Scientist: A phenylalanine sits on a strand of our target, an alphaproteobacterial DUF6898 domain-containing protein, and a 93-residue minibinder is modelled against it.

The target sequence is MNYAPDTGRGAGQPVRLGEVLFEFSAVGNSVKVCAVDTDTLVEATIFGPVSAGEPALRHAALQKLRYVLRKKQAEADTNKRLYA

The starting binder is SMYELIGEAMDNMSKDLLKKFLAFLKEMKEAVKKGVSDLKQYFMMQKFWNENKKSFKSKDRDKTYNLYLTGLQMAEDAEDYDDLIEMVEKKLQ

Structure prediction before any mutation:
């Protein structure tokens, strides 16, 4: 992959990640991908077909990790508004 | 985002398939509320796709599958599924 999509630009500031660790595990004819952001220790897990290939599976796991982190930040911001 | 991925996948669904997808999303919402594992949720997503893949409009069926699968796996809770249900209901109108 010579270009990594960045889907965060249209939704305000992109979620920043530290180093991300990936673990790939076989599950029958599918692959489990666990991505962990080392700065926050937030995890995201996705499953996909073996035929998708490692780069596509890694990209999907990163997409989910950024989404999960964005949701957690949005929840934290809402809580700050309530107690500010 | 979940909304962008699922929205694009939905553009490749017929009206009849969207009705089936709506029922499926309600089933997934209940599964999440009951704490069904991520792996079982994935198998439910695979089952729905496999039963209906011939009904998708797109020449790019593989691309649509990736959008569908990645987008649905971003849904974490019943609230996410409520958002997806609303999207389908709007498209059926």
């Amino acid at each position: 992959m010579n270009y990594a999509p960045d889907t965060g630009r249209g939704a305000g500031q992109p979620v920043r990640l530290g180093e991300v660790l990936f673990e790939f595990s076989a599950v029958g004819n599918s692959v489990k991908v666990c991505a962990v952001d080392t700065d926050t220790l937030v995890e995201a897990t996705i499953f996909g077909p073996v035929s998708a290939g490692e780069p596509a599976l890694r990209h999907a796991a990163l997409q989910k990790l950024r989404y999960v982190l964005r949701k957690k930040q949005a929840e934290a911001d809402t809580n700050k508004r309530l107690y500010a | 985002s979940m909304y962008e991925l699922i929205g694009e996948a939905m553009d490749n669904m017929s009206k009849d398939l969207l009705k089936k997808f709506l029922a499926f999303l309600k089933e997934m919402k209940e599964a999440v509320k009951k704490g069904v594992s991520d792996l079982k949720q994935y198998f439910m997503m695979q089952k729905f796709w496999n039963e209906n893949k011939k009904s998708f409009k797109s020449k790019d069926r593989d691309k649509t599958y990736n959008l569908y699968l990645t987008g649905l796996q971003m849904a974490e809770d019943a609230e996410d599924y409520d958002d997806l249900i609303e999207m389908v209901e709007k498209k059926l109108q």

What surrounds that ring?

Colleague: That is Phe47, covered by binder Leu39, Tyr42 and Gln73. Nearby, a target helix presents Lys64, Tyr67 and Lys71. These structures and binding effects may be plausible, but all are computed, not measured.

Scientist: Would the binder bind better or worse after Y42L?

Colleague: Worse, the predictions say. Tyr42, on binder helix 3, hydrogen-bonds to target Ser30 and packs against Ser30, Phe47 and Gly48. Leucine keeps only Phe47, probably because it lacks the reach and the hydroxyl.

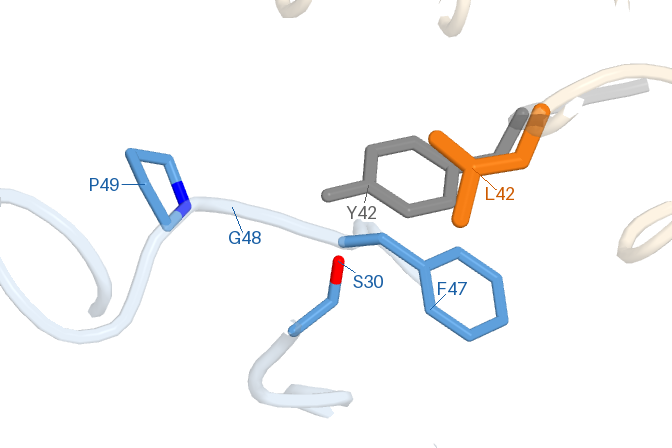
Y42L near target Ser30, Phe47, Gly48 and Pro49, with the old side chain gray, the new orange and the target blue. Each close-up shows one of several predicted models, with close polar atoms joined by dashes; only those that persist from model to model count as bonds in the text.

Scientist: If we make S1R/E4Q/Q73E, do we lose affinity?

Colleague: Yes, predicted affinity falls sharply, and no reliable pose emerges. Binder Ser1 only grazed target Tyr67, and Glu4 had no stable contact. Gln73, on helix 4, packed against target Ile46 and Phe47 and hydrogen-bonded to Phe47's backbone. Charged glutamate lacks its amide donor, a possible cause, though the substitutions came together.

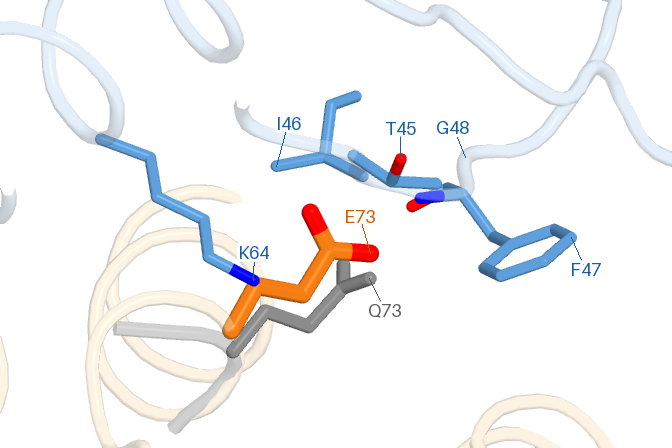
Q73E, laid onto the earlier pose, near target Ile46, Phe47 and Lys64.

Scientist: Might S1R alone make it a weaker binder?

Colleague: Yes, a weaker one, as modelled. The terminal arginine lies near target Arg70, suggesting repulsion. Binder Glu76 gains contacts with target Lys64 and Val68, while Met74 loses target Gln63. The drop is smaller than the triple variant's.

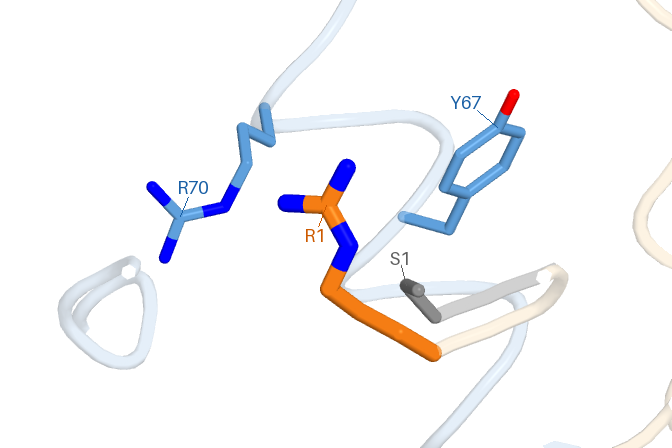
S1R near target Tyr67 and Arg70.

Scientist: Is binding better or worse after M74Y?

Colleague: Predicted to be worse. Flexible Met74, on binder helix 4, lies against target Gln63, Lys64 and Tyr67. The rigid ring retains only Tyr67, and binder Thr70 loses target Ala60. That suggests a poorer fit, despite some new contacts elsewhere.

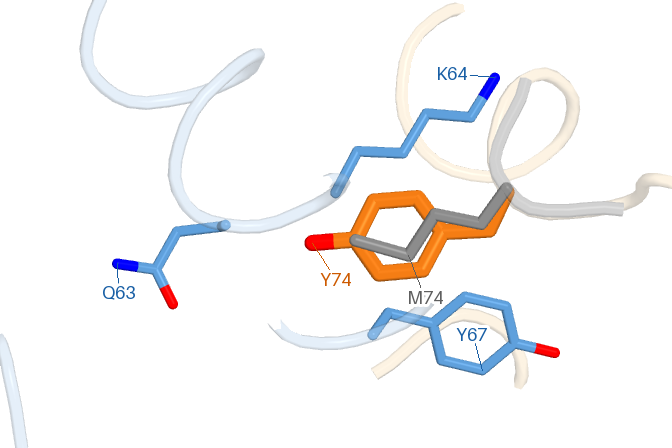
M74Y near target Gln63, Lys64 and Tyr67.

Scientist: Does E51K cost affinity?

Colleague: No, predicted affinity is kept. Neither residue makes a lasting target contact from this spot on helix 3, presumably why the charge reversal matters little.

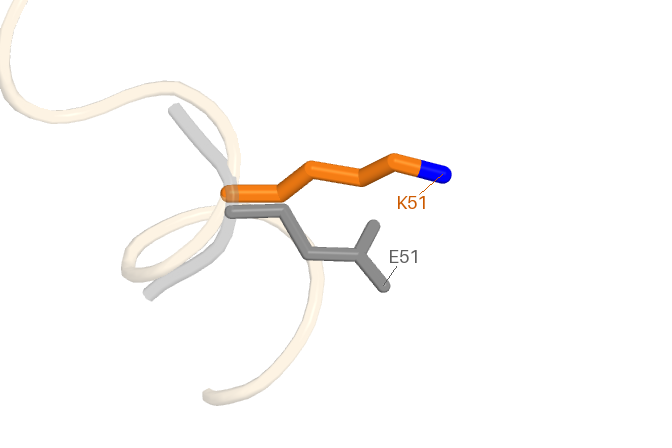
E51K, with no target residue close enough to draw.

Scientist: I wonder whether V88A weakens binding.

Colleague: Not weaker, just about equivalent in the predictions. This helix 5 position is off the interface with either side chain.

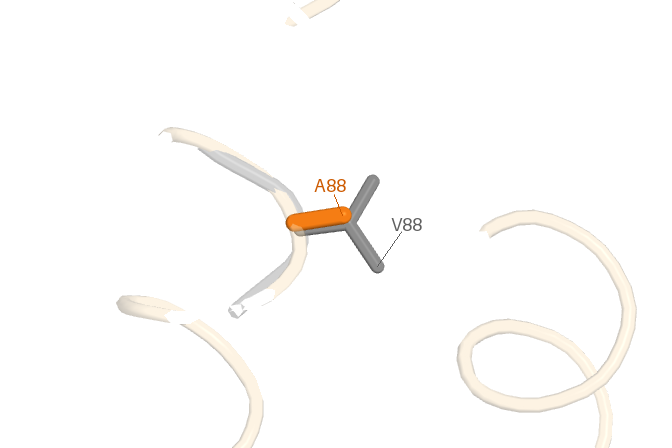
V88A, with no target residue within drawing range.

Scientist: Would F43Y bind better or worse?

Colleague: Better, as computed, so it becomes the baseline. Binder Phe43, on helix 3, had no steady contact, and tyrosine just brushes target Val27. So light a touch hardly explains the gain.

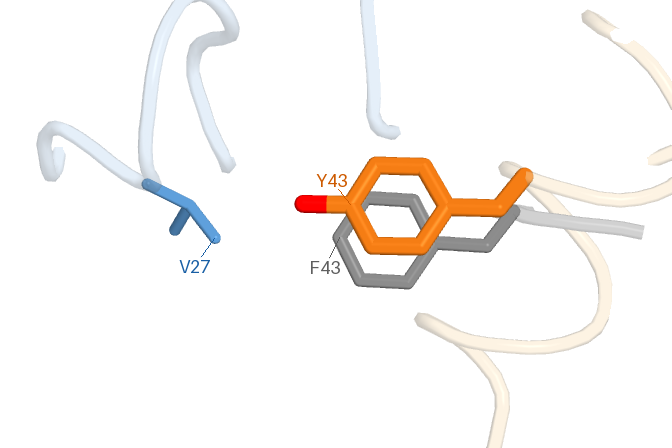
F43Y near target Val27.

Scientist: If we add L5M, do we lose affinity?

Colleague: No, it should hold about level. Both hydrophobic side chains merely graze target Gln63 from helix 1. The baseline keeps leucine.

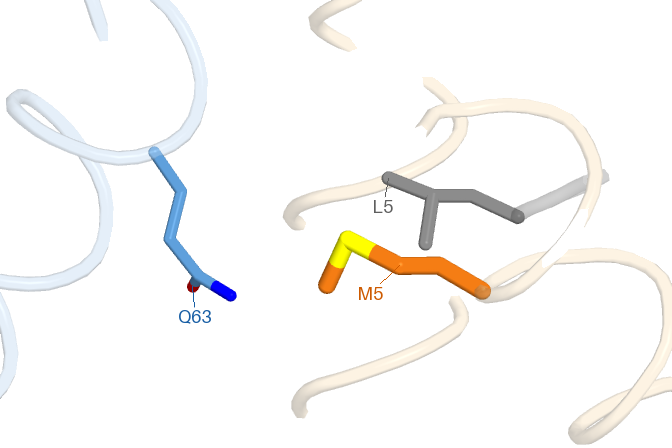
L5M near target Gln63.

Scientist: Could you tell me whether L39A weakens the binder?

Colleague: Yes, it is predicted to be far weaker. Leu39, on helix 3, bridges target Val27 and Phe47. Alanine reaches only Phe47, probably leaving that hydrophobic patch underfilled.

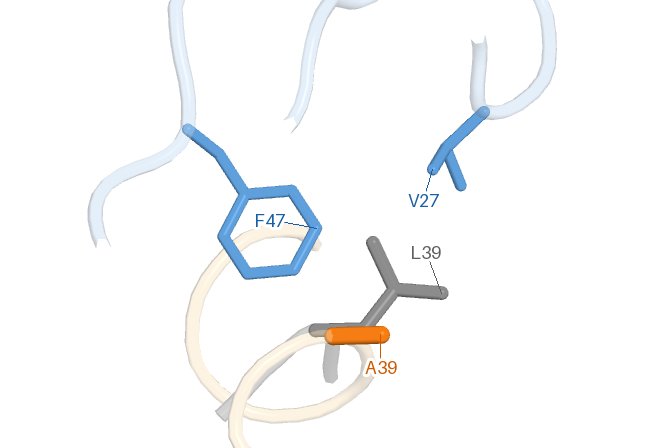
L39A near target Val27 and Phe47.

Scientist: Better or worse after N66M?

Colleague: Better, by prediction. Binder Asn66, on helix 4, had no stable partner, whereas methionine packs against target Pro49. A longer, nonpolar side chain plausibly suits the proline ring. This is the new baseline.

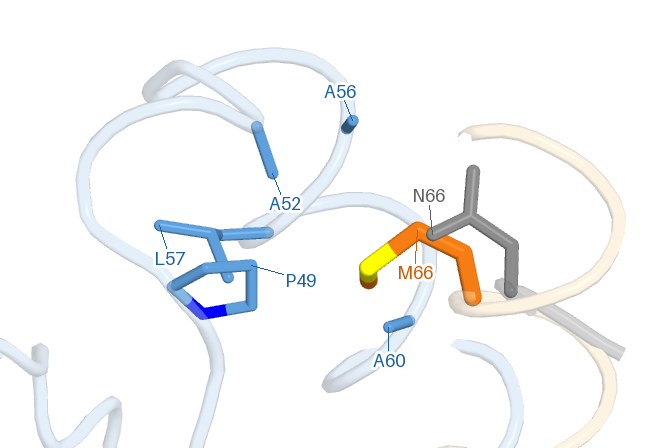
N66M near target Pro49, Ala52, Ala56, Leu57 and Ala60.

Scientist: With S14D/D38E/E76Q, do we lose affinity?

Colleague: No, we gain predicted affinity, and all three carry forward. Binder position 14 stays off the interface. On helix 3, Asp38 only skimmed target Phe47, while the longer Glu38 forms a salt bridge with target Lys64. Loop residue 76 trades its salt bridge with target Lys71 for packing. Binder Asp77 now pairs with that lysine, and Asp80 packs against and hydrogen-bonds to target Tyr67. No substitution can be credited individually.

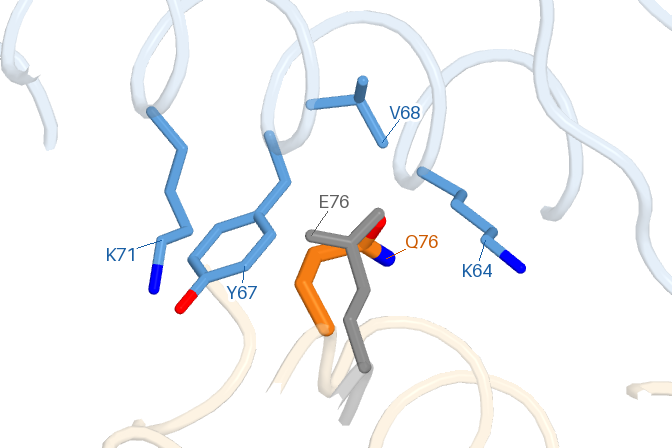
E76Q near target Lys64, Tyr67, Val68 and Lys71.

Scientist: Might S1A/L69M/M74A make a weaker binder?

Colleague: Yes, much weaker in the model. Position 1 has no steady contact either way. On helix 4, Met69 gives up leucine's light touch on target Phe47, Gly48 and Pro49, and Ala74 scarcely reaches target Lys64 and Tyr67, where methionine packed. Binder Met66 and Gln76 also lose their packing. The shortening at 74 is a likely contributor, but isn't isolated.

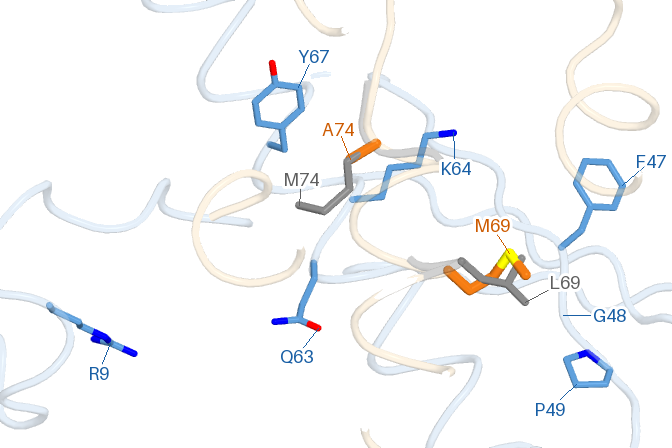
M74A and L69M near target Phe47, Gly48, Pro49, Gln63, Lys64 and Tyr67.

Scientist: Would E4T help or hurt binding?

Colleague: Neither, it should be similar. Glutamate and threonine both lack a stable target partner at this helix 1 position. The baseline stands.

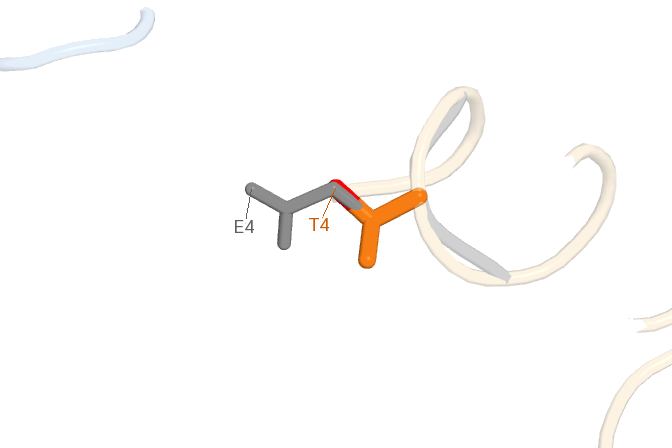
E4T, with the old binder laid onto the new pose and no target residue close enough to draw.

Scientist: If we make E4M/Q46F/T70R, does affinity drop?

Colleague: Yes, computed affinity falls. Met4 stays out of contact, and Phe46, on helix 3, loses glutamine's slight touch on target Ser30. On helix 4, Arg70 keeps threonine's packing on target Ala60 and adds a hydrogen bond to target Gln63. Binder Gln76 gains target Val68, but Met2 loses target Tyr67. These mixed changes don't identify a cause.

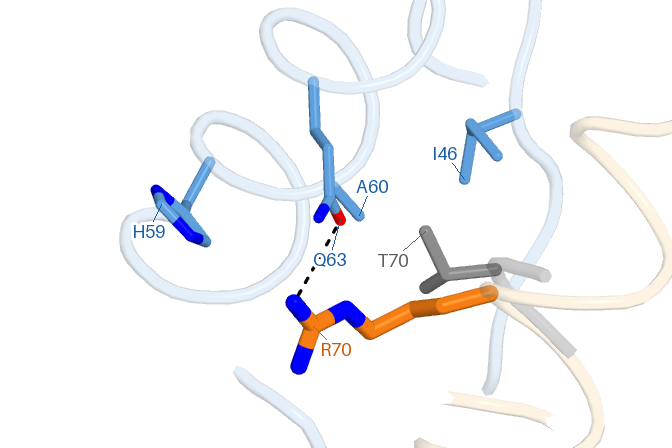
T70R near target Ile46, His59, Ala60 and Gln63.

Scientist: I was wondering whether E4D weakens binding.

Colleague: Not weaker, just comparable, as predicted. The shorter acid also finds no lasting partner, although binder Gln76 picks up target Val68. We keep Glu4.

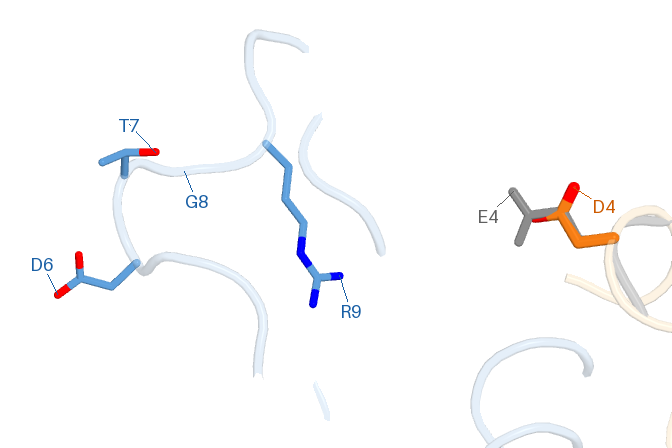
E4D near target Asp6, Thr7, Gly8 and Arg9.

Scientist: Would it bind better or worse after E38Y/Q73M/Q76M?

Colleague: Far worse, the predictions say. Binder Tyr38 packs on target Phe47 and hydrogen-bonds to Lys64, but the salt bridge is gone. Met73 keeps glutamine's packing and its own backbone bond to Lys64, yet loses the hydrogen bond to Phe47's backbone. Met76 extends its packing from target Lys71 to Tyr67 and Val68. The extra packing apparently cannot replace the polar pairings, though blame can't be divided.

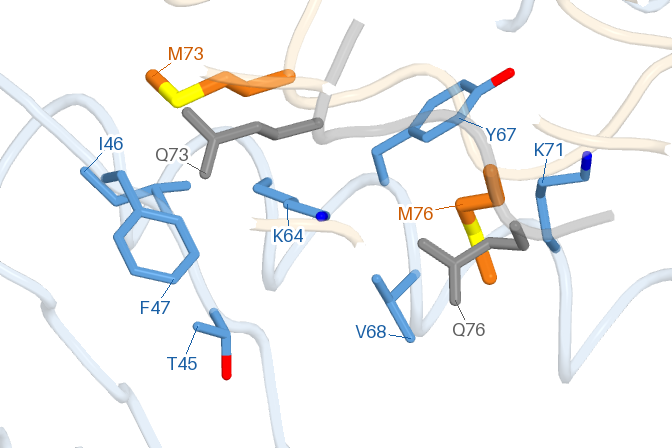
Q73M and Q76M near target Ile46, Phe47, Lys64, Tyr67, Val68 and Lys71.

Scientist: Which design comes out best overall?

Colleague: The one carrying S14D/D38E/F43Y/N66M/E76Q. It is predicted to bind far better than the start, with a confidently modelled interface.

Its sequence is SMYELIGEAMDNMDKDLLKKFLAFLKEMKEAVKKGVSELKQYYMMQKFWNENKKSFKSKDRDKTYMLYLTGLQMAQDAEDYDDLIEMVEKKLQ

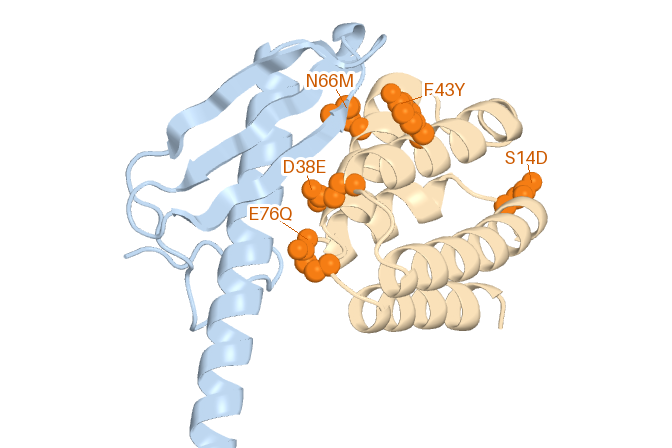
The final complex, with the target pale blue, the binder pale orange and side chains that differ from the start as orange spheres.

Scientist: So what does this target want from a binder?

Colleague: The predictions favor close packing around its strands: binder Leu39 across Val27 and Phe47, Tyr42 reaching Ser30, and Met66 against Pro49 and Ala52. Tyrosine is preferred to phenylalanine at 43, for unclear reasons. Keep Gln73, whose amide bonds to the target backbone; both variants replacing it fare far worse, though each has other substitutions.

Along the target helix, they favor flexible Met74 against Lys64 and Tyr67, with binder Met2 also on Tyr67 and Thr70 on Ala60. The best design meets the lysines with acids, Glu38 for Lys64 and Asp77 and Asp80 for Lys71, where Gln76 also packs.

Avoid alanine at binder position 39, leucine at 42, tyrosine at 74 and arginine at 1, and be wary of shrinking 74 or trading polar pairings for hydrophobic bulk. Positions 4, 5, 51 and 88 appear to tolerate the single substitutions tried.